# Reshaping an antibody against a Microvirga DUF6894 domain

The surface this antibody covers is a stretch of beta strands and the loops beside them, where aromatic and aliphatic side chains lie among serines and charged residues. It belongs to a DUF6894 domain-containing protein from Microvirga, and the binder is an antibody Fv, a pair of heavy-chain and light-chain variable domains.

Target sequence: MPRYFFDTYDGERFFPDEEGQELEDTEAAKREAERALSDMARDGLPDGDQRSFIVSVRAEAGQVVLRAALSLVVEYPSRAQD

Starting design: VH: QVQLKQSDAELVKPGASVKISCKASGYDIIWAIIHWVKQKPEQGLDWIGYIEFLGGTVKYNEKFKDKVTLTADKSSSTASMHLNSLTSEDSAVYFCKRELDNEYYWGQGTTLTVSS VL: DILMTQSHKFMSTSVGDRVSITCKASQDIYHYLAWYQQKPGRSPKVLIYSYFNRHTGVPDRFTGSGSGTDFTLTISNVQSEDLTDYFCQQHYKLPTTFGVGTKLELK

Every structure here is computed, as is every verdict on whether a mutation strengthens, weakens or preserves binding; nothing is measured. Residues are numbered sequentially along each chain, without an antibody numbering scheme.

In the starting model, heavy-chain W31, I33 and L54 lie over the target's strands, while heavy-chain Y50, E52, G55 and D101 supply polar contacts. Light-chain S50 and L94 rest on the target's P16 and E12. Each mutant is compared with the parent sequence, meaning the best design up to that point.

## 1. Heavy-chain D28I and I33D

The D28I/I33D form of the binder is predicted to grip the target far less tightly. In the parent, heavy-chain D28 has no lasting contact, while I33, also in CDR-H1, rests against the target's Y9. The mutant cannot be placed reliably, so its contacts are unknown. Putting a charge where a greasy side chain meets an aromatic ring is a plausible cause. The parent stays.

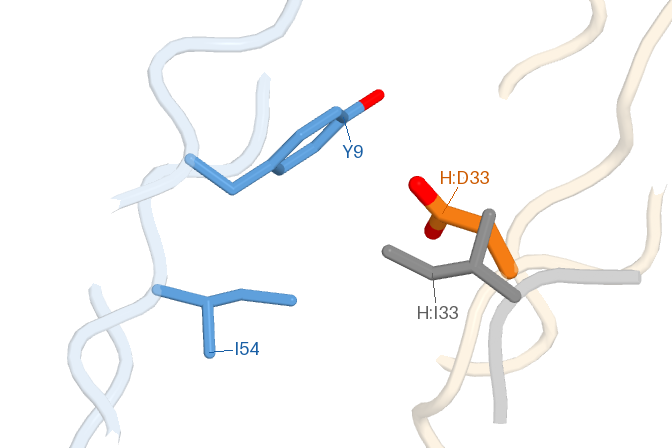
Heavy-chain I33D near the target's Y9 and I54, with the mutant laid onto the parent's pose, the old side chain gray, the new one orange and target residues blue. Dashes in these pictures mark polar contacts in a single prediction; the text follows the consensus of the predictions, so the two can differ.

## 2. Heavy-chain T57Y with light-chain H91Y and L94A

This triple mutant is computed to be roughly affinity-neutral. It sits on the target differently, however. Heavy-chain T57 grazes the target's Q50, R51 and S52, whereas Y57 lies against F14, P16, E18 and R58. Light-chain position 91 moves from the edge of the target's F14 to Q63, and position 94 from E12 to E60. With the whole pose changed, the tie says little about these substitutions in the original arrangement. The parent is kept.

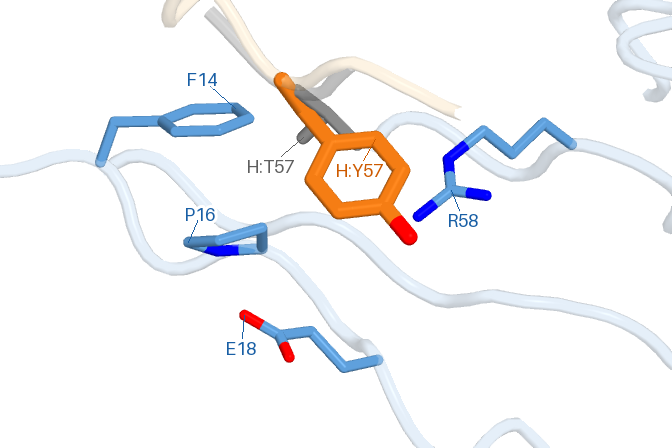
Heavy-chain T57Y with the target's F14, P16, E18 and R58, the old binder laid onto the new pose.

## 3. Heavy-chain I33T and E52R with light-chain F52A

The predicted effect of these mutations on binding is a reduction. In the parent, heavy-chain I33 touches the target's Y9, heavy-chain E52 hydrogen-bonds to its S52, and light-chain F52 holds nothing consistently. No dependable pose emerges for the mutant. Threonine offers less nonpolar surface and arginine brings a long, positive side chain, so either could disturb the fit. None is carried forward.

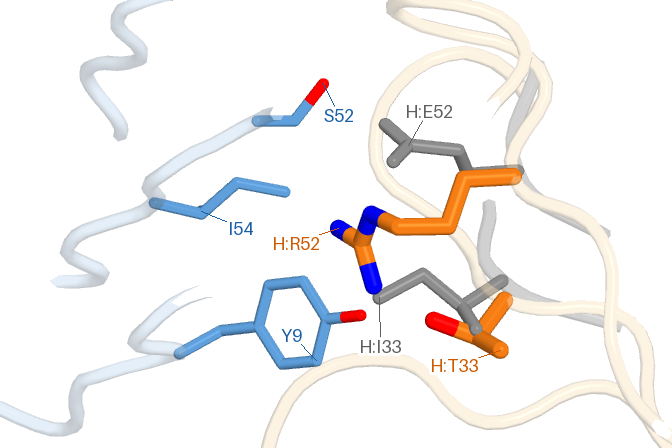
Heavy-chain E52R and I33T beside the target's Y9, S52 and I54.

## 4. Heavy-chain E52F with light-chain Y92N

The E52F/Y92N mutant is expected to bind the target far better. Heavy-chain position 52, in CDR-H2, gives up its hydrogen bond to the target's S52 and lays a ring across S52, I54 and A69. This largely nonpolar patch seems better suited to phenylalanine than to a carboxylate. In CDR-L3, light-chain Y92 only brushes the target's R13, but N92 hydrogen-bonds to it through both backbone and side chain.

Elsewhere, the heavy-chain V58 backbone bonds to the target's Q50 and heavy-chain K59 forms a salt bridge with its D47, while heavy-chain D101 leaves V64. Either mutation, or both, could account for the gain. This mutant becomes the parent.

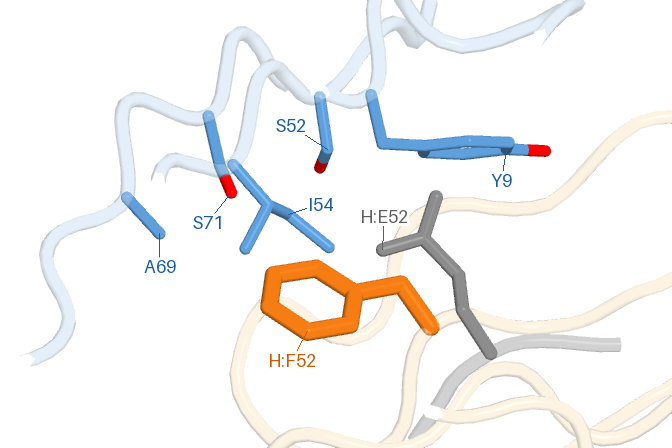
Heavy-chain E52F among the target's Y9, S52, I54, A69 and S71.

## 5. Heavy-chain V58E with light-chain Y51V and L94A

The binder bearing these mutations is modelled as sticking far worse than the parent. Heavy-chain E58 lacks valine's backbone bond to the target's Q50, and neighboring K59 switches its salt bridge from the target's D47 to E12. The shorter light-chain V51 no longer reaches the target's P16, and A94 scarcely meets E12. These losses probably add up, although L94A is also present in the differently posed tie of mutant 2. The parent is unchanged.

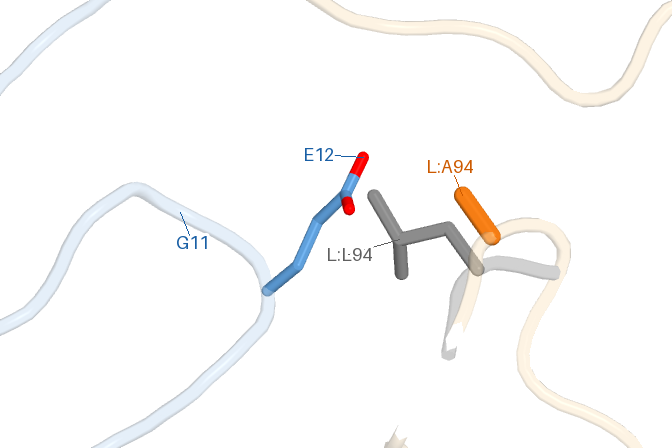
Light-chain L94A next to the target's G11 and E12.

## 6. Heavy-chain V58H with light-chain N92Q

The V58H/N92Q form is predicted to hold the target less tightly. Heavy-chain H58 keeps the backbone bond to the target's Q50 and also leans against that residue. Light-chain Q92 keeps its backbone bond to the target's R13, but its side chain now merely rests there. Glutamine's extra methylene may carry the amide out of hydrogen-bonding position, though a cost from histidine cannot be excluded. Both mutations are dropped.

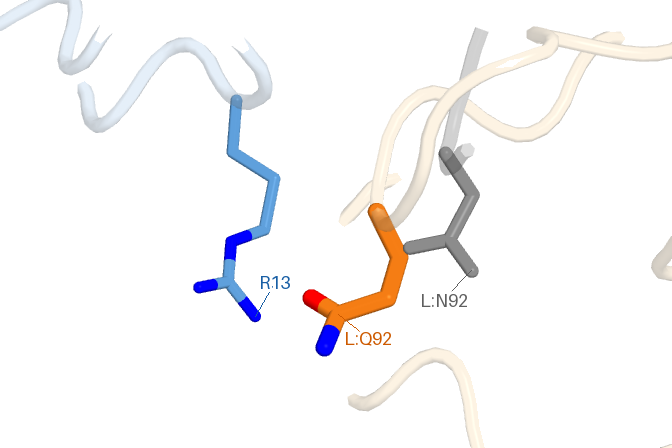
Light-chain N92Q beside the target's R13.

## 7. Heavy-chain I33Q and F52M with light-chain N92S

This combination is computed to be strongly affinity-reducing. Heavy-chain Q33 still meets the target's Y9 but loses I54, which I33 reaches in this parent. Heavy-chain M52 retains only I54 of the patch under the phenylalanine, suggesting that a flexible chain is a poor substitute for a flat ring. Light-chain S92 holds the target's R13 through its backbone alone. A new hydrogen bond from heavy-chain Y50 to the target's Y9 evidently does not compensate, and the parent stands.

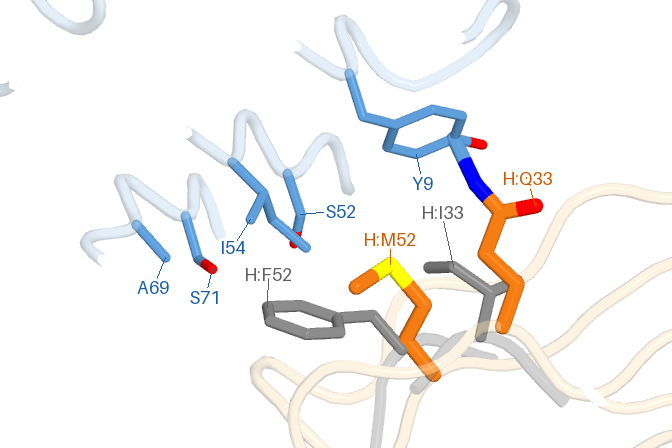
Heavy-chain F52M and I33Q with the target's Y9, S52, I54, A69 and S71.

## 8. Heavy-chain I33V, Y50D and G56D

Judged against the parent, the modelled effect of these mutations is weaker binding. Heavy-chain V33 keeps the target's Y9 and exchanges I54 for F14. Heavy-chain Y50 lies against the target's Y9 and bonds to its G11 backbone, while the short D50 only skims Y9. Heavy-chain position 56 stays at the fringe of the target's Q50.

Heavy-chain T57, K59 and E99 gain contacts, but N102 leaves the target's F14 and the K59 salt bridge to its D47 breaks. Losing that bridge and the tyrosine's reach may outweigh the gains. The parent is retained.

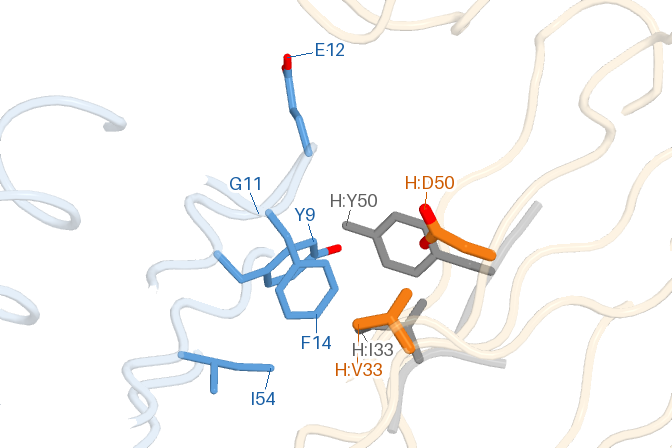
Heavy-chain I33V and Y50D near the target's Y9, G11, E12, F14 and I54.

## 9. Heavy-chain W31Q with light-chain K93H

The W31Q/K93H mutant is expected to bind far worse. Heavy-chain W31 spreads over the target's I54, R67, A68 and A69, whereas light-chain K93 has only a glancing contact with its E12. The mutant's placement is too uncertain to read. Removing the broad indole is the likelier cause, since a narrow, polar glutamine can hardly cover the same surface. Neither mutation is kept.

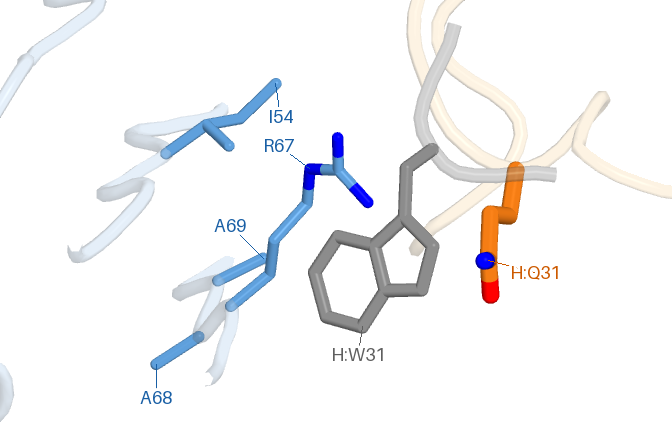
Heavy-chain W31Q with the target's I54, R67, A68 and A69, the mutant laid onto the parent's pose.

## 10. Heavy-chain N102D with light-chain Y32F and H91N

The binder carrying these mutations is predicted to stick better than the parent. Light-chain F32, in CDR-L1, keeps tyrosine's contact with the target's R13 and adds F15; shedding the hydroxyl may let the ring settle against this nonpolar neighbor. Heavy-chain D102 rests on the target's F14 as asparagine does, and D101 now joins it. Light-chain position 91 remains marginal, near the target's E12 and R13. The credit cannot be divided, and all three mutations enter the parent.

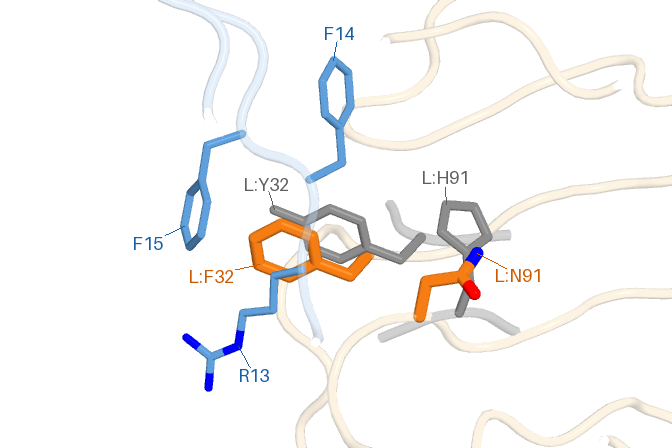
Light-chain Y32F and H91N by the target's R13, F14 and F15.

## 11. Heavy-chain E99D with light-chain N91Y

In the modelled complex, E99D/N91Y is a sharply affinity-reducing change. Both original residues are peripheral, with heavy-chain E99 grazing the target's Y9 and F14, and light-chain N91 its E12 and R13. The mutant yields no trustworthy pose, and those faint contacts do not explain the drop. Light-chain Y91 also appears in the repositioned mutant 2, so its bulk may be awkward in the parent's arrangement. The parent stays.

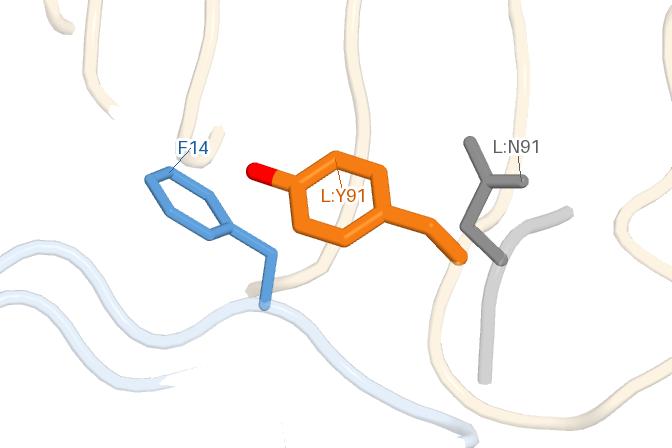
Light-chain N91Y near the target's F14.

## 12. Heavy-chain D28Q, D101T and Y104W

The computed effect of this set is a large reduction in binding. In this parent, heavy-chain D28 and D101 both form salt bridges with the target's R67. Q28 loses touch, and T101, in CDR-H3, keeps the target's F14 and the hydrogen bond to S56 and adds D7, but cannot pair with a charge. Heavy-chain L100 also leaves R67.

Heavy-chain W104 loses tyrosine's faint contact with the target's F14, which light-chain Y49 now meets. Abandoning the target's R67 is the most plausible cost, and the mutant is set aside.

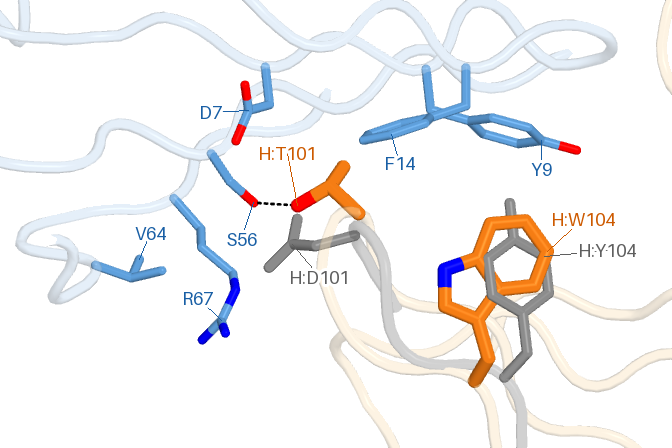
Heavy-chain D101T and Y104W with the target's D7, Y9, F14, S56, V64 and R67.

## 13. Heavy-chain K59R with light-chain F52N and N53K

This mutant is predicted to bind the target better. In CDR-L2, light-chain N53 hardly reaches the target's E18, while the longer K53 lies along P16 and E18 and forms a salt bridge with the latter. Light-chain position 52 stays out of contact.

Heavy-chain R59 preserves the salt bridge to the target's D47, but loses lysine's bonds to the D47 and Q50 backbones and approaches the like-charged R51. The new light-chain charge pair therefore looks the likeliest source of the gain, though it is not tested alone. All three mutations pass into the parent.

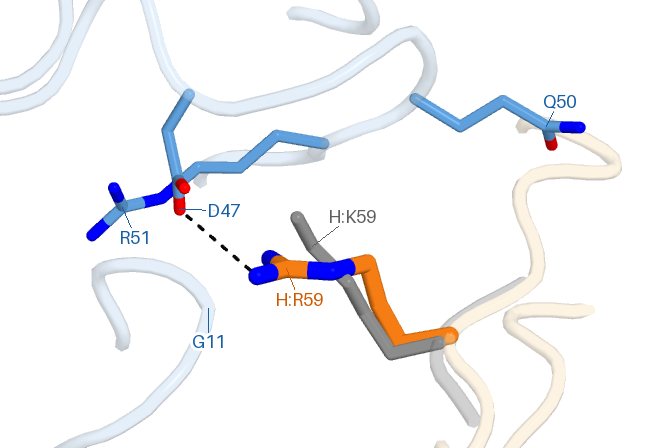
Heavy-chain K59R among the target's G11, D47, Q50 and R51.

## 14. Heavy-chain I33V, Y50F and D101Y

With these mutations, the binder is expected to stick far worse than the parent. Heavy-chain V33 falls short of the target's I54, and F50 touches Y9 but has no hydroxyl for the G11 backbone. Heavy-chain Y101 covers the target's D7, T8, F14 and S56, at the expense of the S56 hydrogen bond and R67 salt bridge.

Heavy-chain T57 gains the target's R51, while L100 and D102 lose R67 and F14 respectively. Added bulk seems unable to replace the specific polar pairings. The parent is kept.

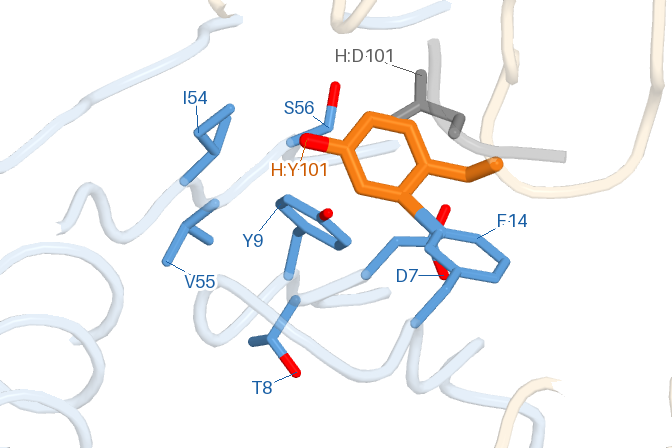
Heavy-chain D101Y with the target's D7, T8, Y9, F14, I54, V55 and S56.

## 15. Heavy-chain G55S and Y104R

The G55S/Y104R form is predicted to grip the target more tightly. Heavy-chain G55 just brushes the target's S71, whereas S55 hydrogen-bonds to both S52 and S71. A small hydroxyl is a natural partner for these serines. Heavy-chain R104 only skims the target's F14, where tyrosine has no persistent contact, so the serine is the more likely contributor. Both mutations are carried forward.

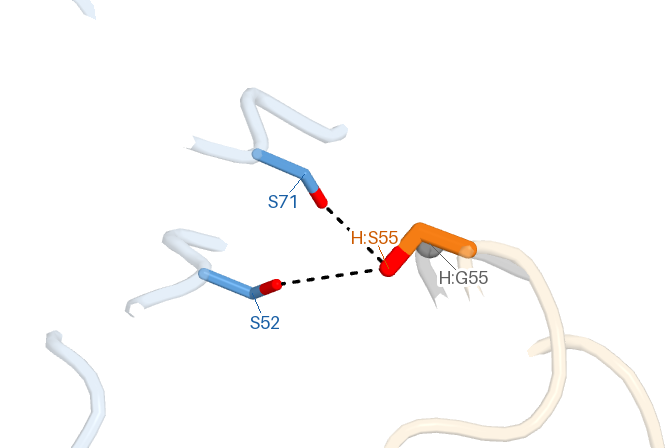
Heavy-chain G55S with the target's S52 and S71.

## The resulting design

Mutant 15 is the best design overall, with a confidently modelled interface and far better predicted binding than the start. It carries heavy-chain E52F, G55S, K59R, N102D and Y104R, and light-chain Y32F, F52N, N53K, H91N and Y92N.

Final design: VH: QVQLKQSDAELVKPGASVKISCKASGYDIIWAIIHWVKQKPEQGLDWIGYIFFLSGTVRYNEKFKDKVTLTADKSSSTASMHLNSLTSEDSAVYFCKRELDDERYWGQGTTLTVSS VL: DILMTQSHKFMSTSVGDRVSITCKASQDIYHFLAWYQQKPGRSPKVLIYSYNKRHTGVPDRFTGSGSGTDFTLTISNVQSEDLTDYFCQQNNKLPTTFGVGTKLELK

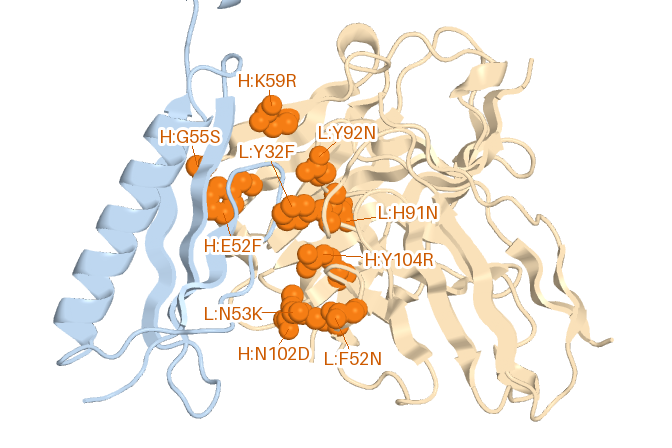
The whole final complex, with the target pale blue, the binder pale orange and side chains that differ from the start as orange spheres.

## What this target wants

Because the mutations come in groups, these preferences are inferences. On the target's strands, the predictions favor broad nonpolar cover: heavy-chain W31 and F52 over I54 and A69, and heavy-chain I33 reaching both Y9 and I54. Light-chain F32 and L94 extend the cover to the target's loop at E12, R13 and F15.

Around that core, they favor matched charges, with heavy-chain D28 and D101 facing the target's R67, a basic heavy-chain residue 59 facing D47, and light-chain K53 facing E18. Hydroxyls suit heavy-chain Y50, at the target's G11 backbone, and S55, at its S52 and S71. Asparagine is the best-supported choice at light-chain position 92, although its bonds to the target's R13 are not among the final model's main contacts.

The predictions argue against smaller or polar replacements at heavy-chain positions 31 and 33, a charged or flexible side chain at heavy-chain 52, and tyrosine at light-chain 91 in this pose. They also disfavor giving up the acids at the target's R67 or the heavy-chain Y50 hydroxyl, even when the replacement touches more of the target.